User: The target is a bacterial 2-hydroxychromene-2-carboxylate isomerase: MTSQERTVEFFFDVISPASYLAWKQLPKLVEDTGARIIYRPMFLPGLFKEAGSSSPITVPNKGKWLFHDLRRYAKRHGVKFWMNEHFPINSVHVMRGLLAYVDDPRFVALADGFMDAMWADNRNLADAGEISEIVSAAGIDPQEYASRSTDPAIKQQLIEVSAEAAKRGAFGAPTFFVGKEMHWGQDRMDFVKEALLAG

The starting nanobody is: QVQLQESGGGLVQAGGSLRLSCAASGFTSDFNNTGWYRQAPGKEREFVAWIFWFGLTRYADSVKGRFTISRDNAKNTVYLQMNSLKPEDTAVYYCARIEFDDLSTRRYWGQGTQVTVSS

In silico complex, binder last:
Amino acid sequence: MTSQERTVEFFFDVISPASYLAWKQLPKLVEDTGARIIYRPMFLPGLFKEAGSSSPITVPNKGKWLFHDLRRYAKRHGVKFWMNEHFPINSVHVMRGLLAYVDDPRFVALADGFMDAMWADNRNLADAGEISEIVSAAGIDPQEYASRSTDPAIKQQLIEVSAEAAKRGAFGAPTFFVGKEMHWGQDRMDFVKEALLAG
Amino acid sequence: QVQLQESGGGLVQAGGSLRLSCAASGFTSDFNNTGWYRQAPGKEREFVAWIFWFGLTRYADSVKGRFTISRDNAKNTVYLQMNSLKPEDTAVYYCARIEFDDLSTRRYWGQGTQVTVSS
């Protein structure tokens, strides 16, 4: 009889600053629980459309508060957080790329590179040249990346992952699932940890 | 038909001041980030100052403390107050604007206004 592996699904989009903060907390979550992360790159605009949800950033007072609060969390966690001048950008190409590499051993380096580029280094993730540099730094050939990320099957899979998240009750990013339990937000990871340890 | 119109450029002595304006017309969204880039002869366009839709401002290190960006929503106009000007601030200054909603973003550029700082 094998012991049951603790797993958590992490639905995210690089355009989400809360997903970046959650991303930076994942190593500690794994250290504390031994859990395996099931990464689920999704496209947040697609999720919004499917769920009938919207971003709080379109209400100016909510946007001001949210980014101030995210800066509080970044300080608490000792991570760099920089409001990107290019924000918002269309993240679909980046998220297709992440989905294309989700099972590749280089995935974590690629995702970390895109997350840092967006929320620490003020890079333009709408620019193909900047994407190529990040891809290369993760050990991936940019031409291979371009081929895999534009595969029609990957385009369709990103639509399906985003629709699946909505069908399961997600309405924003990041969203965690521990079995049936859904947790939304980078500031709910203590409950994700509790669920993983209970299980 | 959307337009960004810069004004307020010109010739000024080192140490002087100028105020640039970027008037936006034809835009229908209240959700925008607006700011300034500049391009000197033979150089790439570089970031100068930015104001986000919720009021946060950001500046290039080379202009911090000397330049101030501000917004007048009633006039749909963004200003760049440039003080303590140096010859290296000489460039064409471009207004840039990102309009967005939950589903899409789009970037627009003005035609540019020349700023010349003489020694």

Where does it sit?

Advisor: It is modelled against the target's loop around W82 to P88 and a neighboring helical patch that includes I57, G63 and F67. The binder's CDR2 lays F52, W53 and F54 across both, while its Y37 and R58 make polar contacts with target E85. Every structure and binding outcome here comes from computation, not experiment. Numbering runs sequentially along each chain, without an antibody scheme.

User: Call the best design so far the template. Does F52M with F54Y give better affinity than the template has?

Advisor: No, predicted affinity is far poorer. Binder F52 rests on target M83, N84 and E85, and binder F54 on target G63, K64 and F67. The variant cannot be placed reliably, and neither substitution can be singled out.

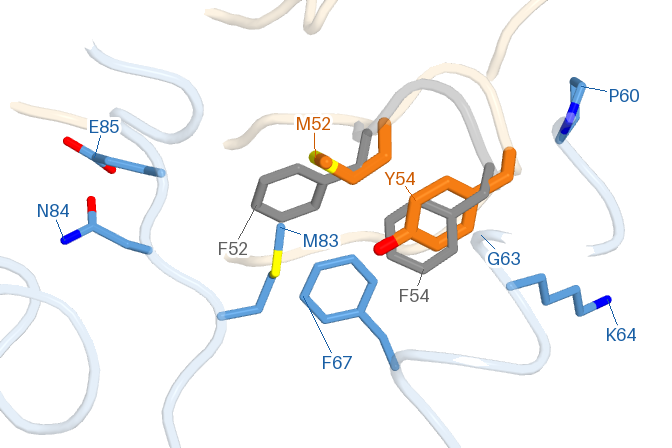
F52M and F54Y overlaid on the template's pose, with old side chains gray, new ones orange and target residues, including F67 and M83, blue. Here and below, any dashes link polar atoms that lie close in one sampled model; the description keeps to bonds found in a majority of the models.

User: True or false: F54M would outperform the template.

Advisor: False, it is predicted to underperform badly, with no dependable pose. A flexible methionine may be a poor substitute for a flat ring against the target's helix.

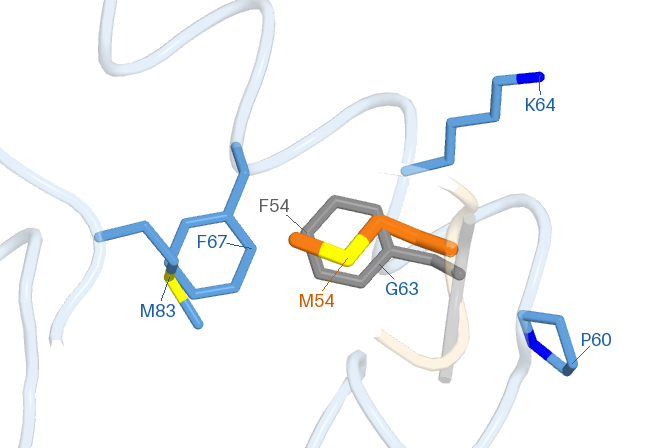
F54M near target G63, K64 and F67.

User: How does F52L with L56Y stack up?

Advisor: Far behind in predicted binding. Both original residues touch target M83. The variant shrinks one and enlarges the other, but yields no trustworthy structure to show which matters.

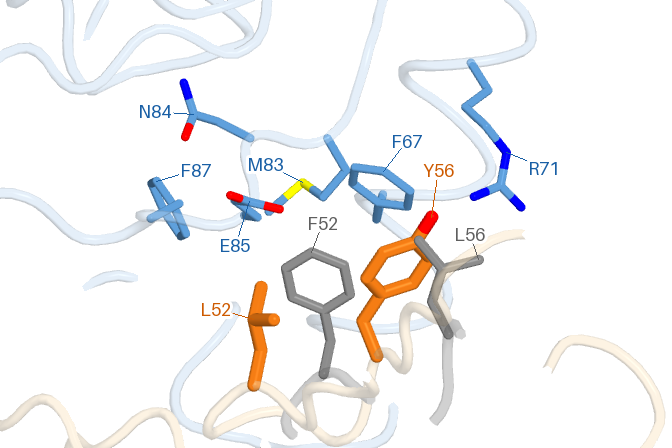
F52L and L56Y near target F67, M83 and E85.

User: Would W53F with F54E hurt binding?

Advisor: Yes, it is predicted to hurt greatly, leaving the pose uncertain. Binder W53 hydrogen-bonds to target I57's backbone and touches target F67, M83 and F87. Placing a charge beside this greasy patch could be costly, though the substitutions are not separated.

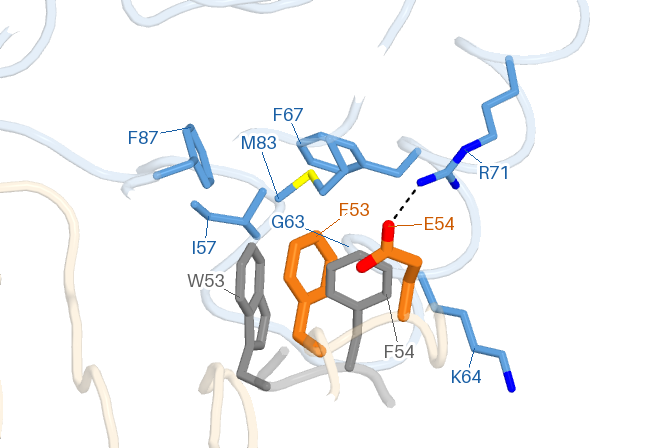
W53F and F54E near target I57, F67 and F87.

User: What's the verdict on L56D with R58K?

Advisor: Unfavorable: much weaker predicted binding, without a reliable pose. Binder L56 covers target M83, while binder R58 forms a salt bridge with target E85 and a hydrogen bond with N122. Aspartate is a poor partner for methionine, and lysine offers fewer hydrogen bonds than arginine, so either might contribute.

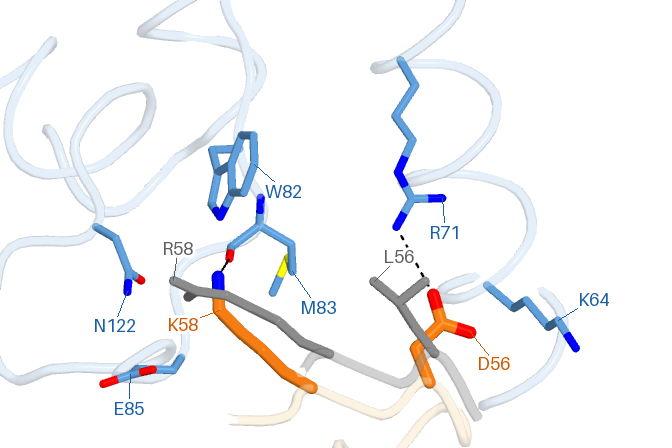
L56D and R58K near target M83, E85 and N122.

User: Describe the change in affinity from F54Y alone.

Advisor: Predicted affinity falls sharply, and the binder finds no convincing placement. Only a hydroxyl is added, suggesting that the site around target G63 and F67 lacks room or a polar partner for it.

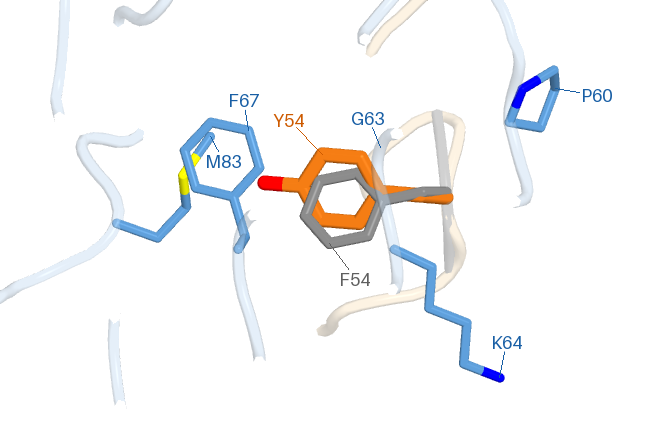
F54Y overlaid on the template's pose near target G63 and F67.

User: Does F52Y improve on the template's affinity?

Advisor: Yes, predicted affinity is better, and this variant becomes the template. The ring still lies on target M83 and N84 and now hydrogen-bonds to their backbones, a plausible source of the gain. The pose also shifts: binder N33 gains a bond to target E85's backbone, while binder W53 loses its bond to target I57.

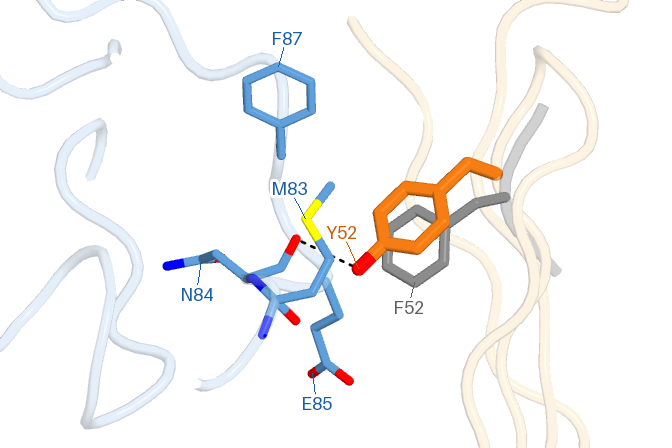
F52Y near target M83 and N84.

User: True or false: W53F with F100Y would outperform the template.

Advisor: True, it is predicted to bind better, and both substitutions carry forward. The smaller binder F53 keeps touching target I57 and P88 but leaves F87. Binder Y100 stays on target P88 and adds hydrogen bonds to the backbones of H86 and F87, while binder T105 gains one to target H86. These bonds may help, although neither substitution is isolated.

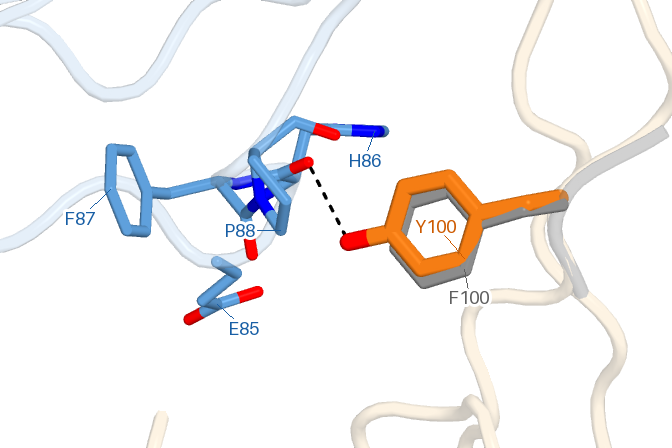
F100Y near target H86, F87 and P88.

User: How does F54Y with S104R compare?

Advisor: It is predicted to fall far behind, with no settled pose. In the template, binder F54 nestles among target I57, G63, F67 and F87, whereas binder S104 only grazes target A126. The earlier result makes F54Y the likelier cause, without clearing S104R.

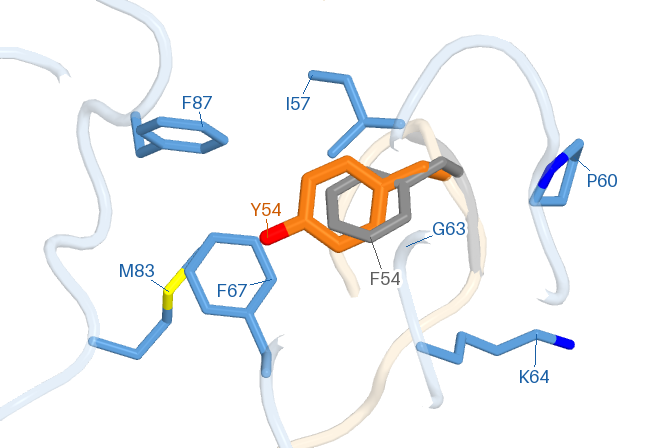
F54Y overlaid on the template's pose near target I57, F67 and F87.

User: Would F54N with R58Y hurt?

Advisor: Yes, a large loss is predicted. Binder N54 trades the ring's packing for a hydrogen bond to target I57's backbone. Binder Y58 lies against target R71, removing a close pairing of positive charges. Lost hydrophobic contact may outweigh both apparent gains.

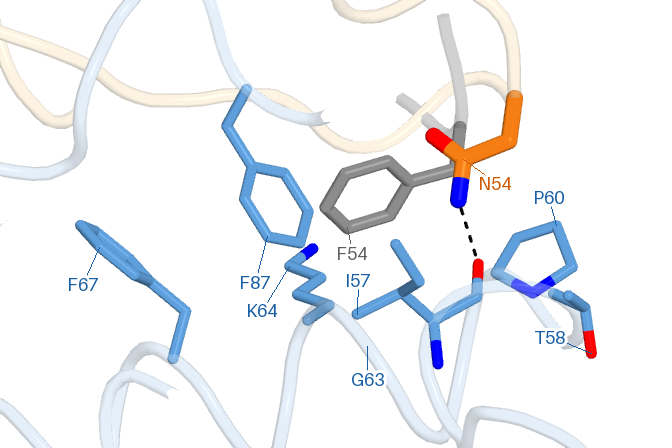
F54N near target I57, G63 and F67.

User: What's the verdict on Y52F?

Advisor: Unfavorable: weaker predicted binding. The ring still contacts target M83, N84 and E85, but its backbone hydrogen bonds disappear, as does the bond from binder T105 to target H86. This suggests that a polar group on the ring is useful here.

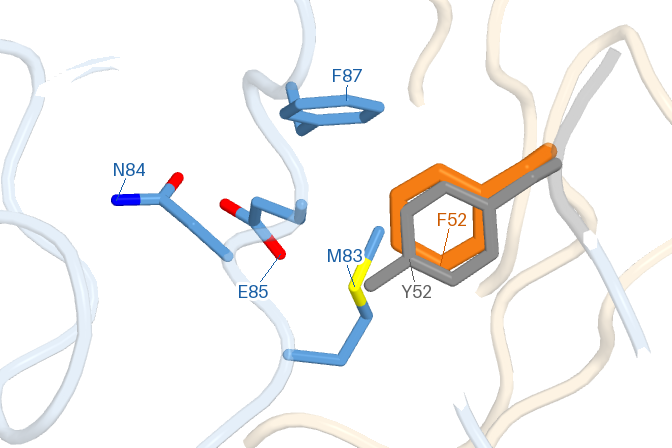
Y52F near target M83, N84 and E85.

User: Describe what Y52F with I98F does to affinity.

Advisor: Predicted affinity falls steeply. The same bonds vanish, and binder T105 also loses its bond to target N124. Binder F98 reaches target E85 as well as H86, while binder Y37 stops packing against E85. Since Y52F alone costs less, the bulkier F98 probably adds harm.

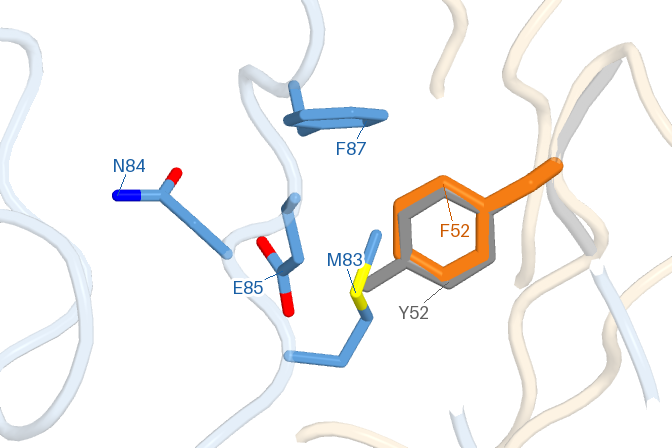
Y52F near target M83, N84 and F87.

User: Does F31Y with D102P give better affinity?

Advisor: No, it is computed to be much poorer. Binder Y31 gives up the contact F31 has with target P88. Binder P102 gains a backbone hydrogen bond to target N90, which the aspartate only brushes, but binder Y100 and T105 lose bonds to target F87 and H86, respectively. Proline may reshape CDR3, though either substitution could be responsible.

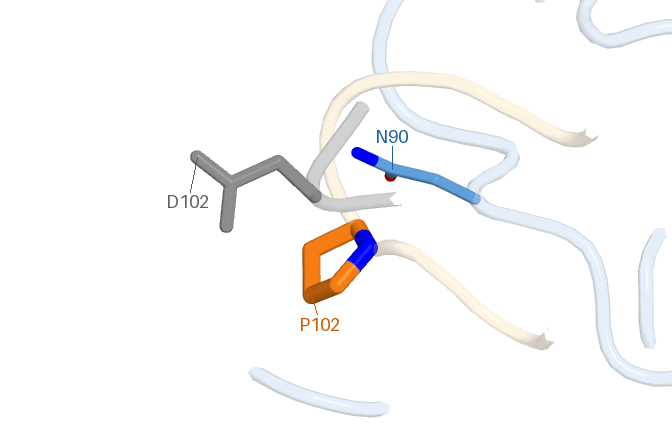
D102P near target N90.

User: True or false: F53Y with F54M would beat the template.

Advisor: False, it is expected to bind far worse. Both original rings touch target I57, and the variant has no credible pose from which to read new contacts. The loss fits the earlier F54M result and leaves the effect of F53Y unknown.

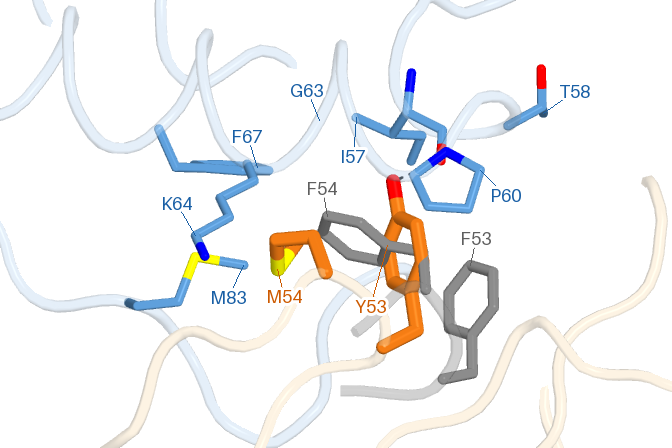
F53Y and F54M near target I57, G63 and F67.

User: How does Y52L with F54Y stack up?

Advisor: Far behind in predicted binding, with its placement unresolved. Leucine's side chain cannot make tyrosine's bonds to target M83 and N84, but F54Y is damaging alone in the starting design, so leucine's share is unclear.

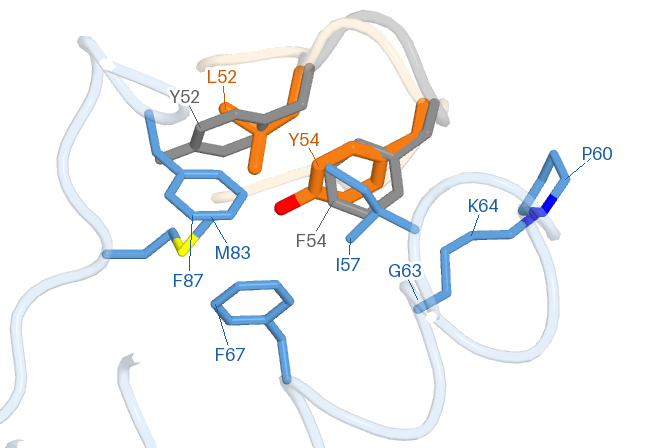
Y52L and F54Y overlaid on the template's pose near target F67 and M83.

User: Would D30S with Y52H hurt?

Advisor: No, it is actually predicted to help, and both join the template. Binder position 30 has no stable target contact before or after. Binder H52 touches only target M83, without tyrosine's hydrogen bonds, while binder F54 gains contact with that methionine. The contacts do not readily explain the gain, and neither substitution can take sole credit.

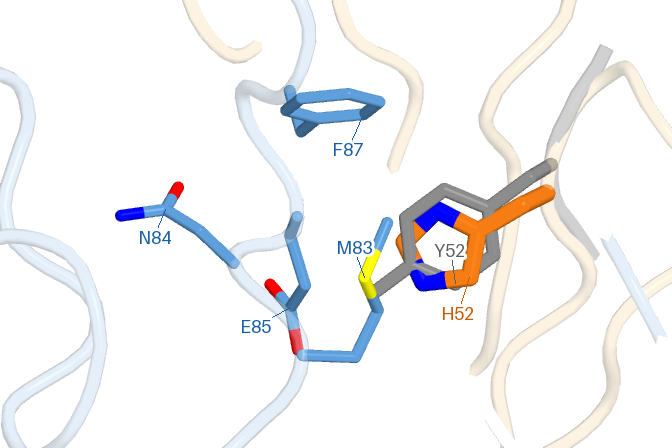
Y52H near target M83, N84 and E85.

User: Which design ranks best overall?

Advisor: The one carrying D30S, F52H, W53F and F100Y relative to the start: QVQLQESGGGLVQAGGSLRLSCAASGFTSSFNNTGWYRQAPGKEREFVAWIHFFGLTRYADSVKGRFTISRDNAKNTVYLQMNSLKPEDTAVYYCARIEYDDLSTRRYWGQGTQVTVSS

Its predicted binding is far better than the starting design's, with moderate confidence in the modelled interface.

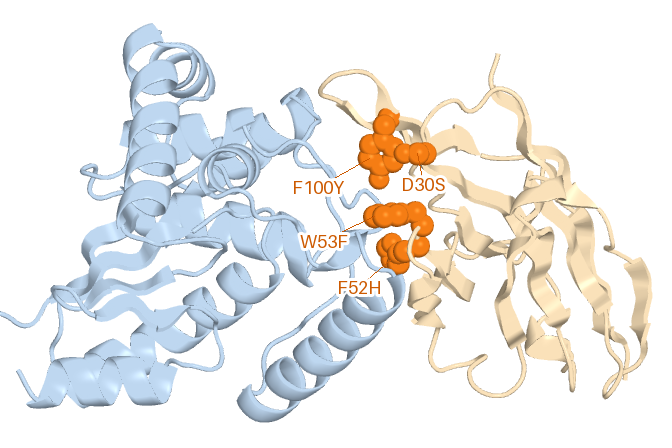
The final complex, with the target pale blue, the binder pale orange and side chains that differ from the start as orange spheres.

User: What does this target want from a binder?

Advisor: The predictions favor hydrophobic rings on the helical patch and hydrogen bonds along the adjoining loop. The clearest preference is for phenylalanine at binder position 54, against target I57, G63 and F67. Beside it, binder F53 spans target I57 and P88, and binder L56 covers target M83.

At binder position 52, they appear to favor a ring with some polarity: tyrosine beats phenylalanine, and histidine does better still in company with D30S. In the best design, binder N33 and Y100 bond to the target loop's backbone, binder Y37 and R107 engage target E85, and binder T105 bonds to target H86 and N124.

They disfavor tyrosine or methionine at binder position 54, and probably extra bulk at 98. Asparagine or glutamate at 54, non-aromatic residues at 52, replacements of L56 or R58, and F31Y with D102P also merit caution, though that evidence comes only from paired substitutions.